Biochemist: The target is the polyhydroxyalkanoic acid system protein from Halieaceae.

Target sequence: MSDIRLSRTHSLSSEEREVVMSALVEYLVETLNATVKRSTDRVTFRGKGYGGHVTLDAGTVEGSVRLGGMMKPLKGVISREIGKVLDNYLGAP

Starting nanobody, numbered sequentially: QVQLVESGGALVQPGGSLRLSCAASGFTGDPNLMRWYRQAPGKEREWVAGMITSIGKSSYEDSVKGRFTISRDDARNTVYLQMNSLKPEDTAVYYCNVIQGTQYWGQGTQVTVSS

Here is the predicted structure of the unmutated complex.
């Protein structure tokens, strides 16, 4: 049961994907103070009032975010901001 | 409307250097991604180097790492590929590629590395 699901195509090379995933981990840890576990193409994270994962493989990015009760009313706003971040890193679809 | 024009391709001896340029016009603001691709005769076009402009980070295909450098000017109107220690395997048409909402391609510039 996730509150936010995302899926998007992209044209990133494997090297570009590594840069994006490293930047995502840095943001989650440094800005959001989340606990992060990373494998080759997947990041799993947990923070105050949220948790989820992002998978960035060849051609697609997929993610799922679960929101705690305090954050559930902000689902729409958070989803829109995630979309903006993806546009910034991956280009708009 | 966005235009990308590559230049700087030439015939060069192994071990030599070239600097490719990609003149970009018509962009509104910074592009999201700026890349170089290449296509050798009989092969598929392959990614060579890229820059994610929002974080200013560059990345490179393994065979060119340490030899090629992607960069841009302060006005953000020109993307460069500095190619050092060139090898015959680097012979290809090099393409500039930019993403800003839509993917844009240049016409390509020929690089030939031969003795």
């Amino acid at each position: 049961m996730s509150d936010i699901r995302l899926s998007r195509t992209h044209s990133l090379s494997s090297e570009e994907r590594e840069v994006v995933m490293s930047a995502l981990v840095e943001y989650l840890v440094e800005t959001l103070n989340a606990t992060v576990k990373r494998s080759t193409d997947r990041v799993t994270f947990r923070g105050k009032g949220y948790g989820g994962h992002v998978t960035l493989d060849a051609g697609t990015v997929e993610g799922s975010v679960r929101l705690g009760g305090m954050m559930k009313p902000l689902k729409g706003v958070i989803s829109r901001e995630i979309g903006k971040v993806l546009d910034n890193y991956l280009g708009a679809p | 409307q966005v235009q990308l024009v590559e230049s700087g391709g030439a015939l060069v001896q192994p071990g030599g250097s070239l600097r490719l340029s990609c003149a970009a016009s018509g962009f509104t603001g910074d592009p999201n991604l700026m890349r170089w691709y290449r296509q050798a005769p009989g092969k598929e076009r392959e990614w060579v180097a890229g820059m994610i402009t929002s974080i200013g980070k560059s990345s490179y295909e393994d065979s060119v790492k340490g030899r090629f450098t992607i960069s841009r000017d302060d006005a953000r109107n020109t993307v460069y590929l500095q190619m050092n220690s060139l090898k015959p395997e680097d012979t290809a048409v090099y393409y500039c590629n930019v993403i800003q909402g839509t993917q844009y391609w240049g016409q390509g510039t020929q690089v030939t590395v031969s003795s």

Structural biologist: All structures and binding effects here are computational predictions, with no experimental measurements behind them.

Biochemist: What do the nanobody substitutions I52K and S54R do, both in CDR2?

Structural biologist: Predicted binding is weaker. Originally I52 rests against target V19, and S54 grazes target N88 and Y89. The variant has no reliable pose. Long, charged side chains may suit this partly nonpolar patch poorly, but either could be responsible.

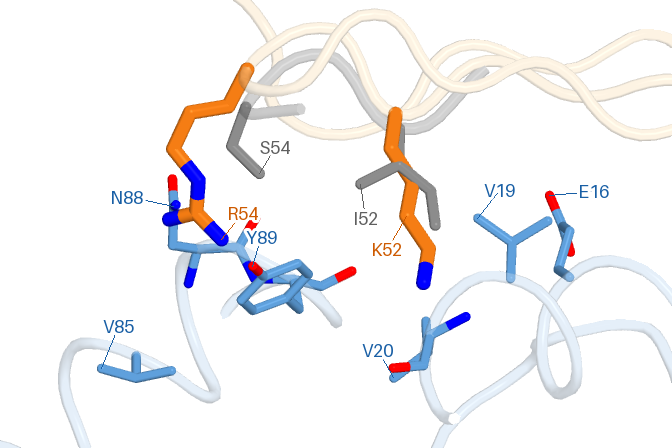
I52K and S54R, laid onto the earlier pose near target V19, N88 and Y89, with old side chains gray, new ones orange and target residues blue. Dashes in these pictures mark polar contacts in a single prediction; some don't hold up in repeat predictions, and the text doesn't count them.

Biochemist: How about S54A, with T102R in CDR3?

Structural biologist: A predicted gain, and the pair becomes the reference that later steps build on. A54 packs against target Y89, which serine only brushed, while neither residue at 102 makes a steady contact. A methyl group plausibly suits the aromatic ring, though its effect isn't isolated.

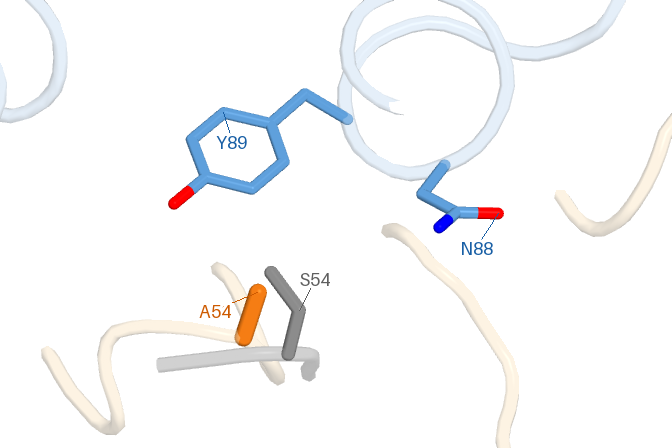
S54A beside target N88 and Y89.

Biochemist: K57H in CDR2 and G101V in CDR3?

Structural biologist: The modelled interaction gets much weaker, with no dependable pose. In the reference, K57 lies against target V19, and G101 forms a backbone-to-backbone hydrogen bond with target A92. Valine might crowd that close approach, or histidine might lack lysine's reach.

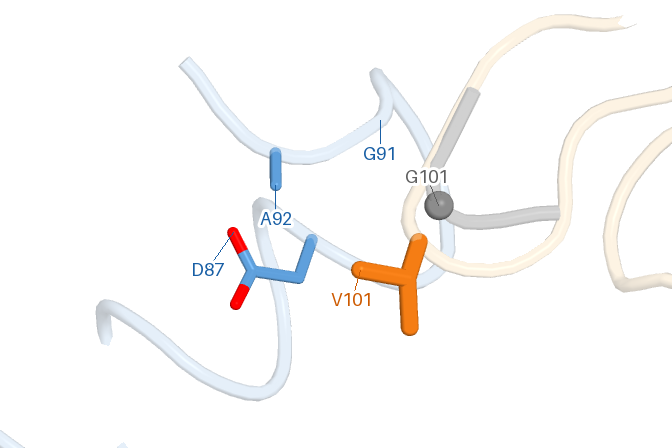
G101V near target D87, G91 and A92.

Biochemist: What about M34L in CDR1 with Q100G in CDR3?

Structural biologist: Together they are predicted to be helpful, and both join the reference. Neither position steadily touches the target before or after, but binder N32 gains a hydrogen bond to the backbone of target D87. The effect may be indirect, through loop shape.

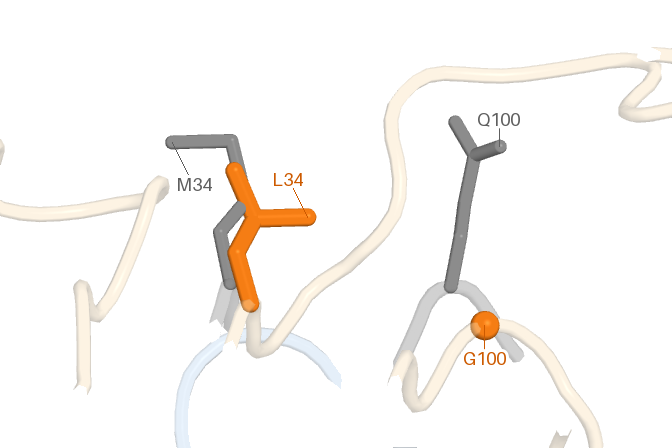
M34L and Q100G, with no target residue close enough to draw.

Biochemist: And L33M alone, in CDR1?

Structural biologist: Predicted binding is much stronger, making this the new reference. Leucine touches target L12 and L90, whereas methionine lies against Y89. Binder N32 trades target D87 and G91 for Y89, binder I55 picks up target V19 and A23, and binder A54 loses Y89. Methionine's flexible, unbranched chain may fit the ring better and let the neighboring loops resettle.

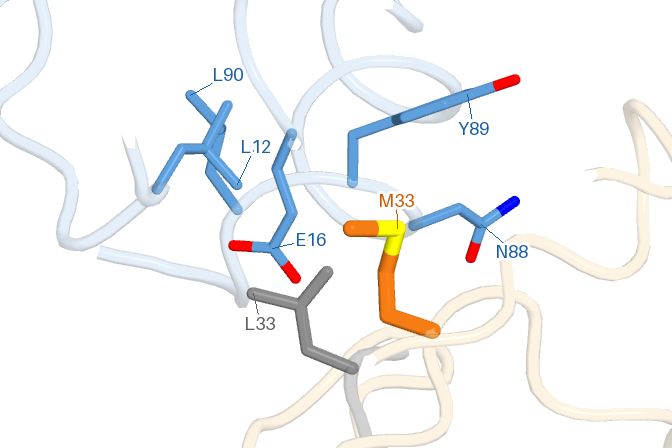
L33M among target L12, Y89 and L90.

Biochemist: What happens with S59R in CDR2 plus G101D?

Structural biologist: A predicted loss, so the reference stays. S59 skims target E15, E16 and V19, while R59 has no stable partner. G101's backbone hydrogen bonds to target N88 and A92 give way to one between D101 and target V36. The nanobody sits differently, perhaps because aspartate fits poorly in glycine's place.

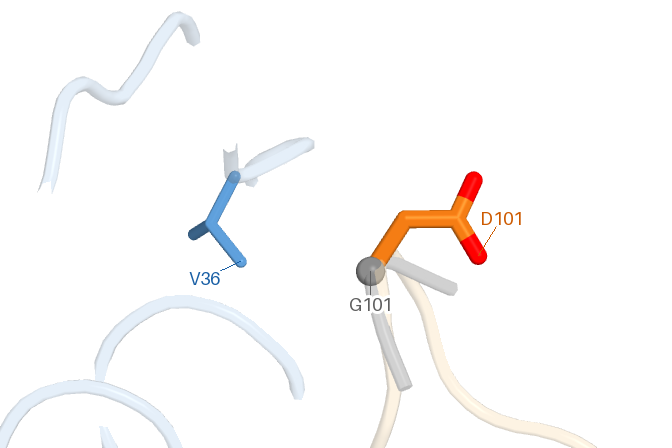
G101D near target V36, with the old binder laid onto the new pose.

Biochemist: Suppose I55F in CDR2 comes with I99F in CDR3?

Structural biologist: That is predicted to be very harmful, and no trustworthy pose emerges. I55 normally meets target V19, A23 and Y89, while I99 nestles against target Y89 and L90. Phenylalanine is also hydrophobic, so the difficulty may be fitting its rigid ring.

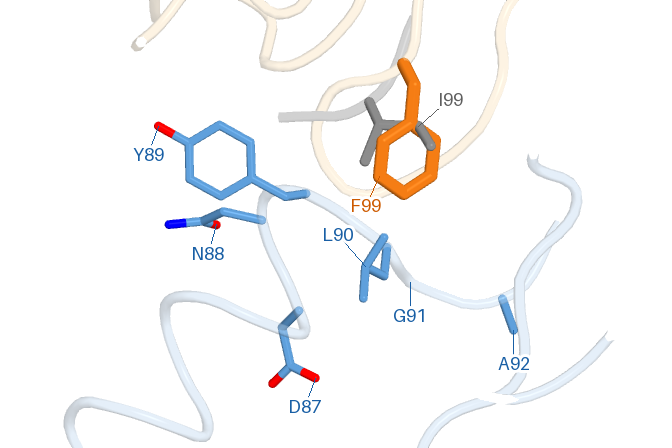
I99F near target Y89 and L90.

Biochemist: I99T and G100R, then?

Structural biologist: A large predicted loss. T99 only grazes target L90 and G91, giving up isoleucine's packing, and R100 brushes target N88 just as glycine does. Binder M33 gains target L12 and binder S59 gains target E15, but binder R35 loses its hydrogen bonds to target S11, and binder I55 loses target V19. Threonine may be too small and polar here, though arginine could contribute.

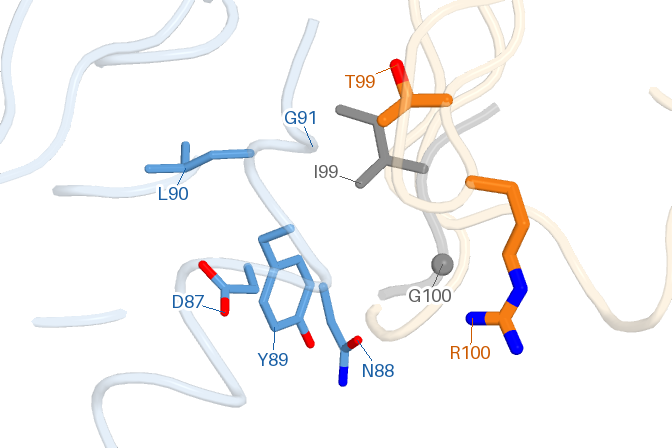
I99T and G100R near target N88, Y89, L90 and G91.

Biochemist: How does I55Y fare with S59R?

Structural biologist: The modelled interaction becomes far weaker. R59 now lies along target E15 and V19, but Y55 keeps only A23 of isoleucine's partners. Binder N32 also loses its hydrogen bond to target N88 and its packing on Y89. A bulky tyrosine may push the surfaces apart, though the pair prevents firm blame.

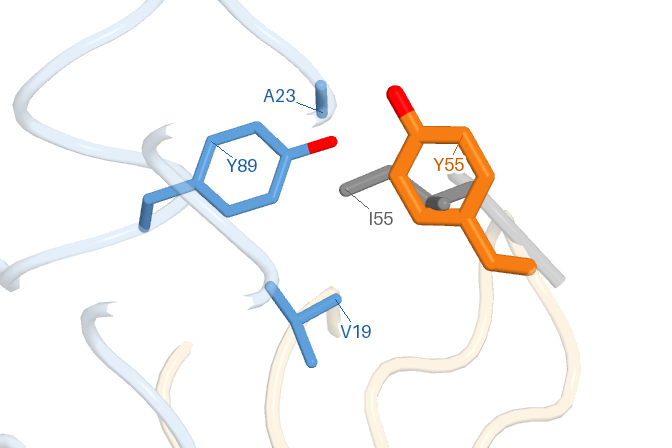
I55Y beside target V19, A23 and Y89.

Biochemist: What of I99L and G101E?

Structural biologist: Predicted binding falls sharply, and the pose becomes uncertain. At stake are I99's packing against target Y89 and L90 and G101's backbone bonds to target N88 and A92. Leucine branches differently, while glutamate adds bulk and charge; either might disturb this close fit.

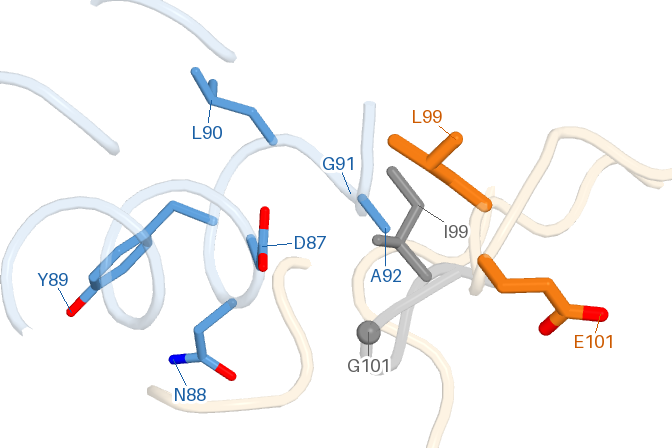
I99L and G101E near target N88, Y89, L90 and A92.

Biochemist: R35Y in CDR1, together with R102N?

Structural biologist: A heavy predicted loss, without a credible pose. R35 hydrogen-bonds to target S11, including its backbone, and forms a salt bridge with target E16. R102 merely skirts target G91 and A92. Tyrosine cannot supply the positive charge, so I suspect position 35 more.

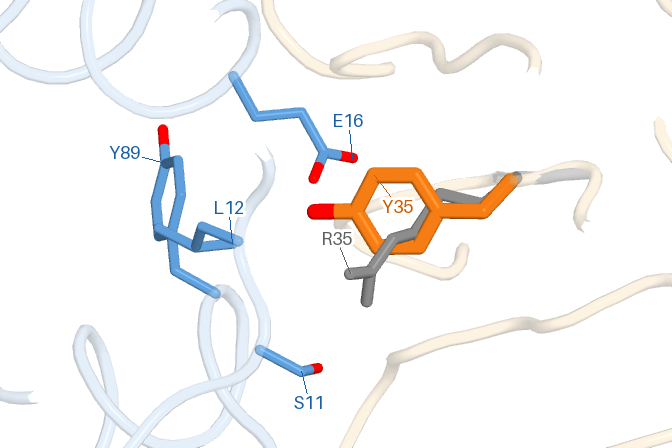
R35Y, laid onto the earlier pose near target S11 and E16.

Biochemist: And I55V by itself?

Structural biologist: It is predicted to be harmless, but no better, so I55 stays. Valine, one carbon shorter, only lightly touches target V19, A23 and Y89. Apparently a compact, branched side chain suffices even with looser packing.

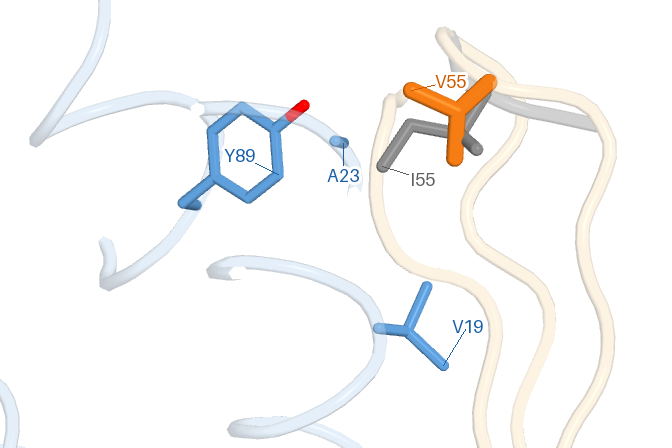
I55V facing target V19, A23 and Y89.

Biochemist: What follows from N32E in CDR1 with S59G?

Structural biologist: Much weaker predicted binding, with no settled pose. N32 hydrogen-bonds to target N88's backbone and packs against N88 and Y89, whereas S59's contacts are faint. Glutamate's charged side chain cannot donate a hydrogen bond, which may matter, though glycine could also loosen CDR2.

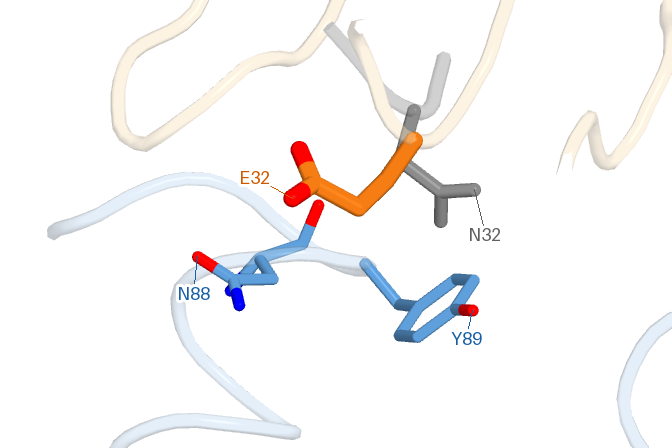
N32E beside target N88 and Y89.

Biochemist: And N32L with R102L?

Structural biologist: This pair is predicted to be strongly harmful, and the model cannot place it reliably. Leucine resembles asparagine in size but lacks the amide for bonding to target N88. That seems a likelier cause than losing R102's glancing contacts, but remains an inference.

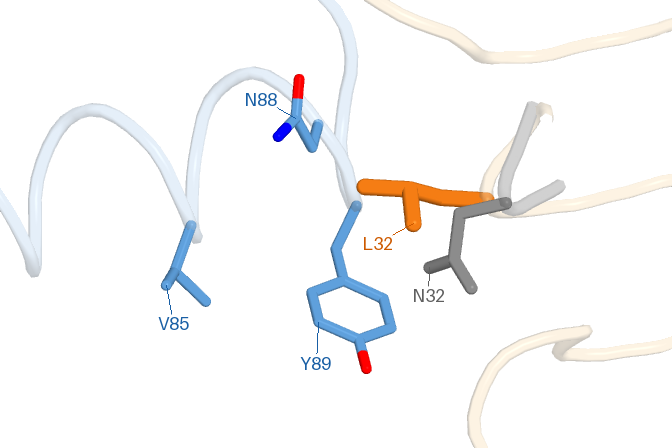
N32L near target V85, N88 and Y89.

Biochemist: What does I99F do alone?

Structural biologist: The modelled interaction gets much weaker, again without a convincing pose. So this substitution is damaging even without I55F. The space against target Y89 and L90 probably accommodates isoleucine but not an aromatic ring.

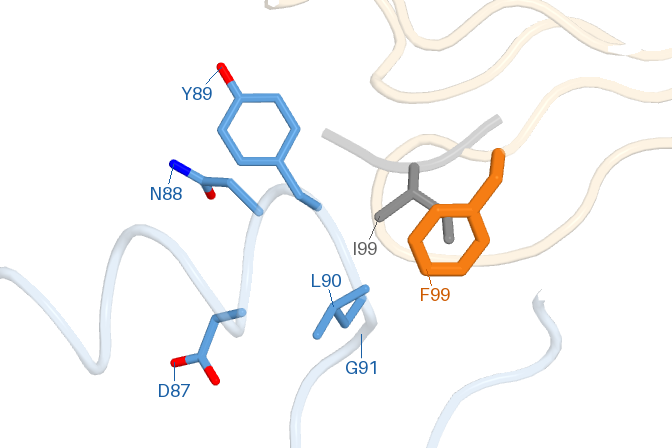
I99F beside target N88, Y89 and L90.

Biochemist: How about reverting with M33L and adding I99N?

Structural biologist: Predicted binding is weaker. L33 leaves target Y89 for L12, and N99 exchanges target Y89 and L90 for G91 and A92, hydrogen-bonding to A92's backbone. Binder N32 loses target N88 and Y89, and binder I52 also loses Y89. Binder A54 regains Y89, and other contacts appear, but they seemingly cannot replace the cluster around that ring.

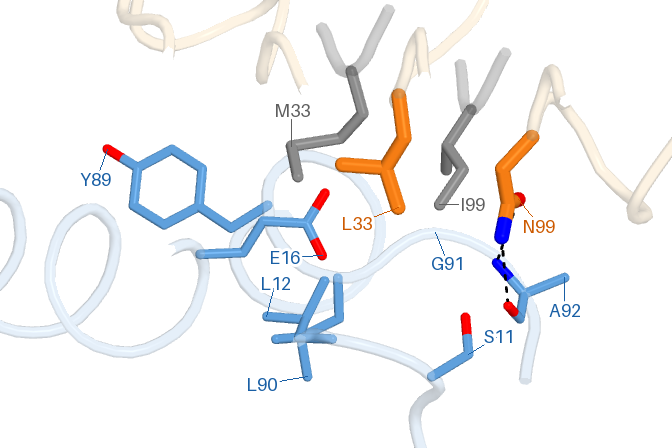
I99N and M33L near target L12, Y89, L90, G91 and A92.

Biochemist: And M33G?

Structural biologist: A large predicted loss, leaving no well-defined pose. Glycine removes the side chain lying against target Y89 and may also make CDR1 floppier.

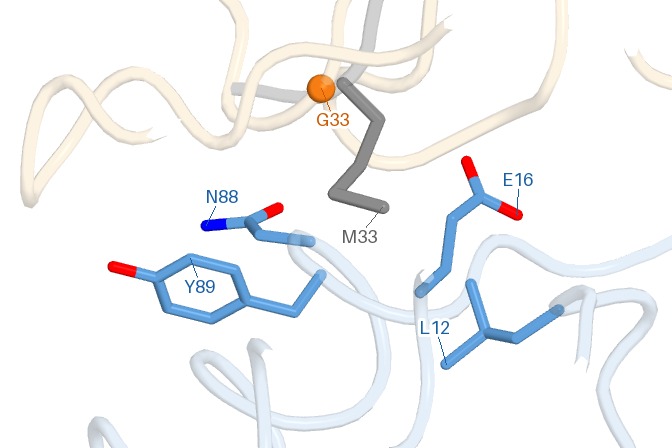
M33G near target L12, N88 and Y89.

Biochemist: Which design comes out best overall?

Structural biologist: The reference carrying L33M, M34L, S54A, Q100G and T102R. Its predicted binding is much stronger than the starting nanobody's, and its interface is modelled with confidence.

Final sequence: QVQLVESGGALVQPGGSLRLSCAASGFTGDPNMLRWYRQAPGKEREWVAGMITAIGKSSYEDSVKGRFTISRDDARNTVYLQMNSLKPEDTAVYYCNVIGGRQYWGQGTQVTVSS

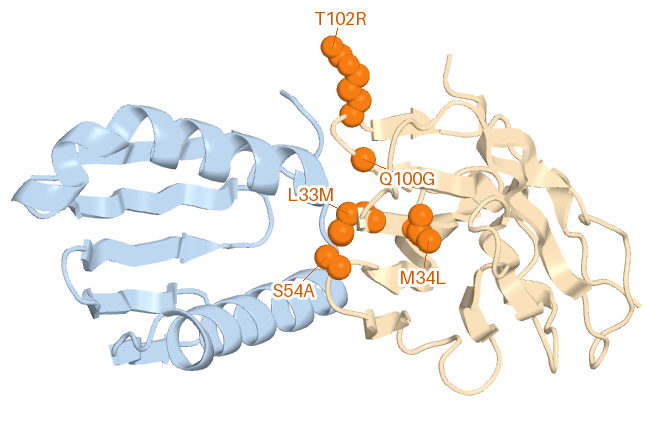
The whole final complex, with the target pale blue, the binder pale orange and side chains that differ from the start as orange spheres.

Biochemist: So what does this target want from a binder?

Structural biologist: The predictions favor a fitted hydrophobic cluster around target Y89, extending to V19, A23 and L90. On the binder, that means methionine at 33, isoleucine at 52 and 99, and isoleucine or valine at 55, with K57 also resting against target V19.

Polar contacts frame the cluster. Binder N32 and G101 bond to target N88, with G101 also reaching A92, while binder R35 engages target S11 and E16. Binder W47, in the framework, covers target S13, E15 and E16, though no step tests it. Neither does any test binder D62, whose negative charge sits near target E15.

The predictions argue most directly against phenylalanine at 99 and glycine at 33. Paired substitutions also suggest avoiding aromatic rings at 55, polar residues at 99, side chains at 101, and the loss of N32's amide or R35's charge.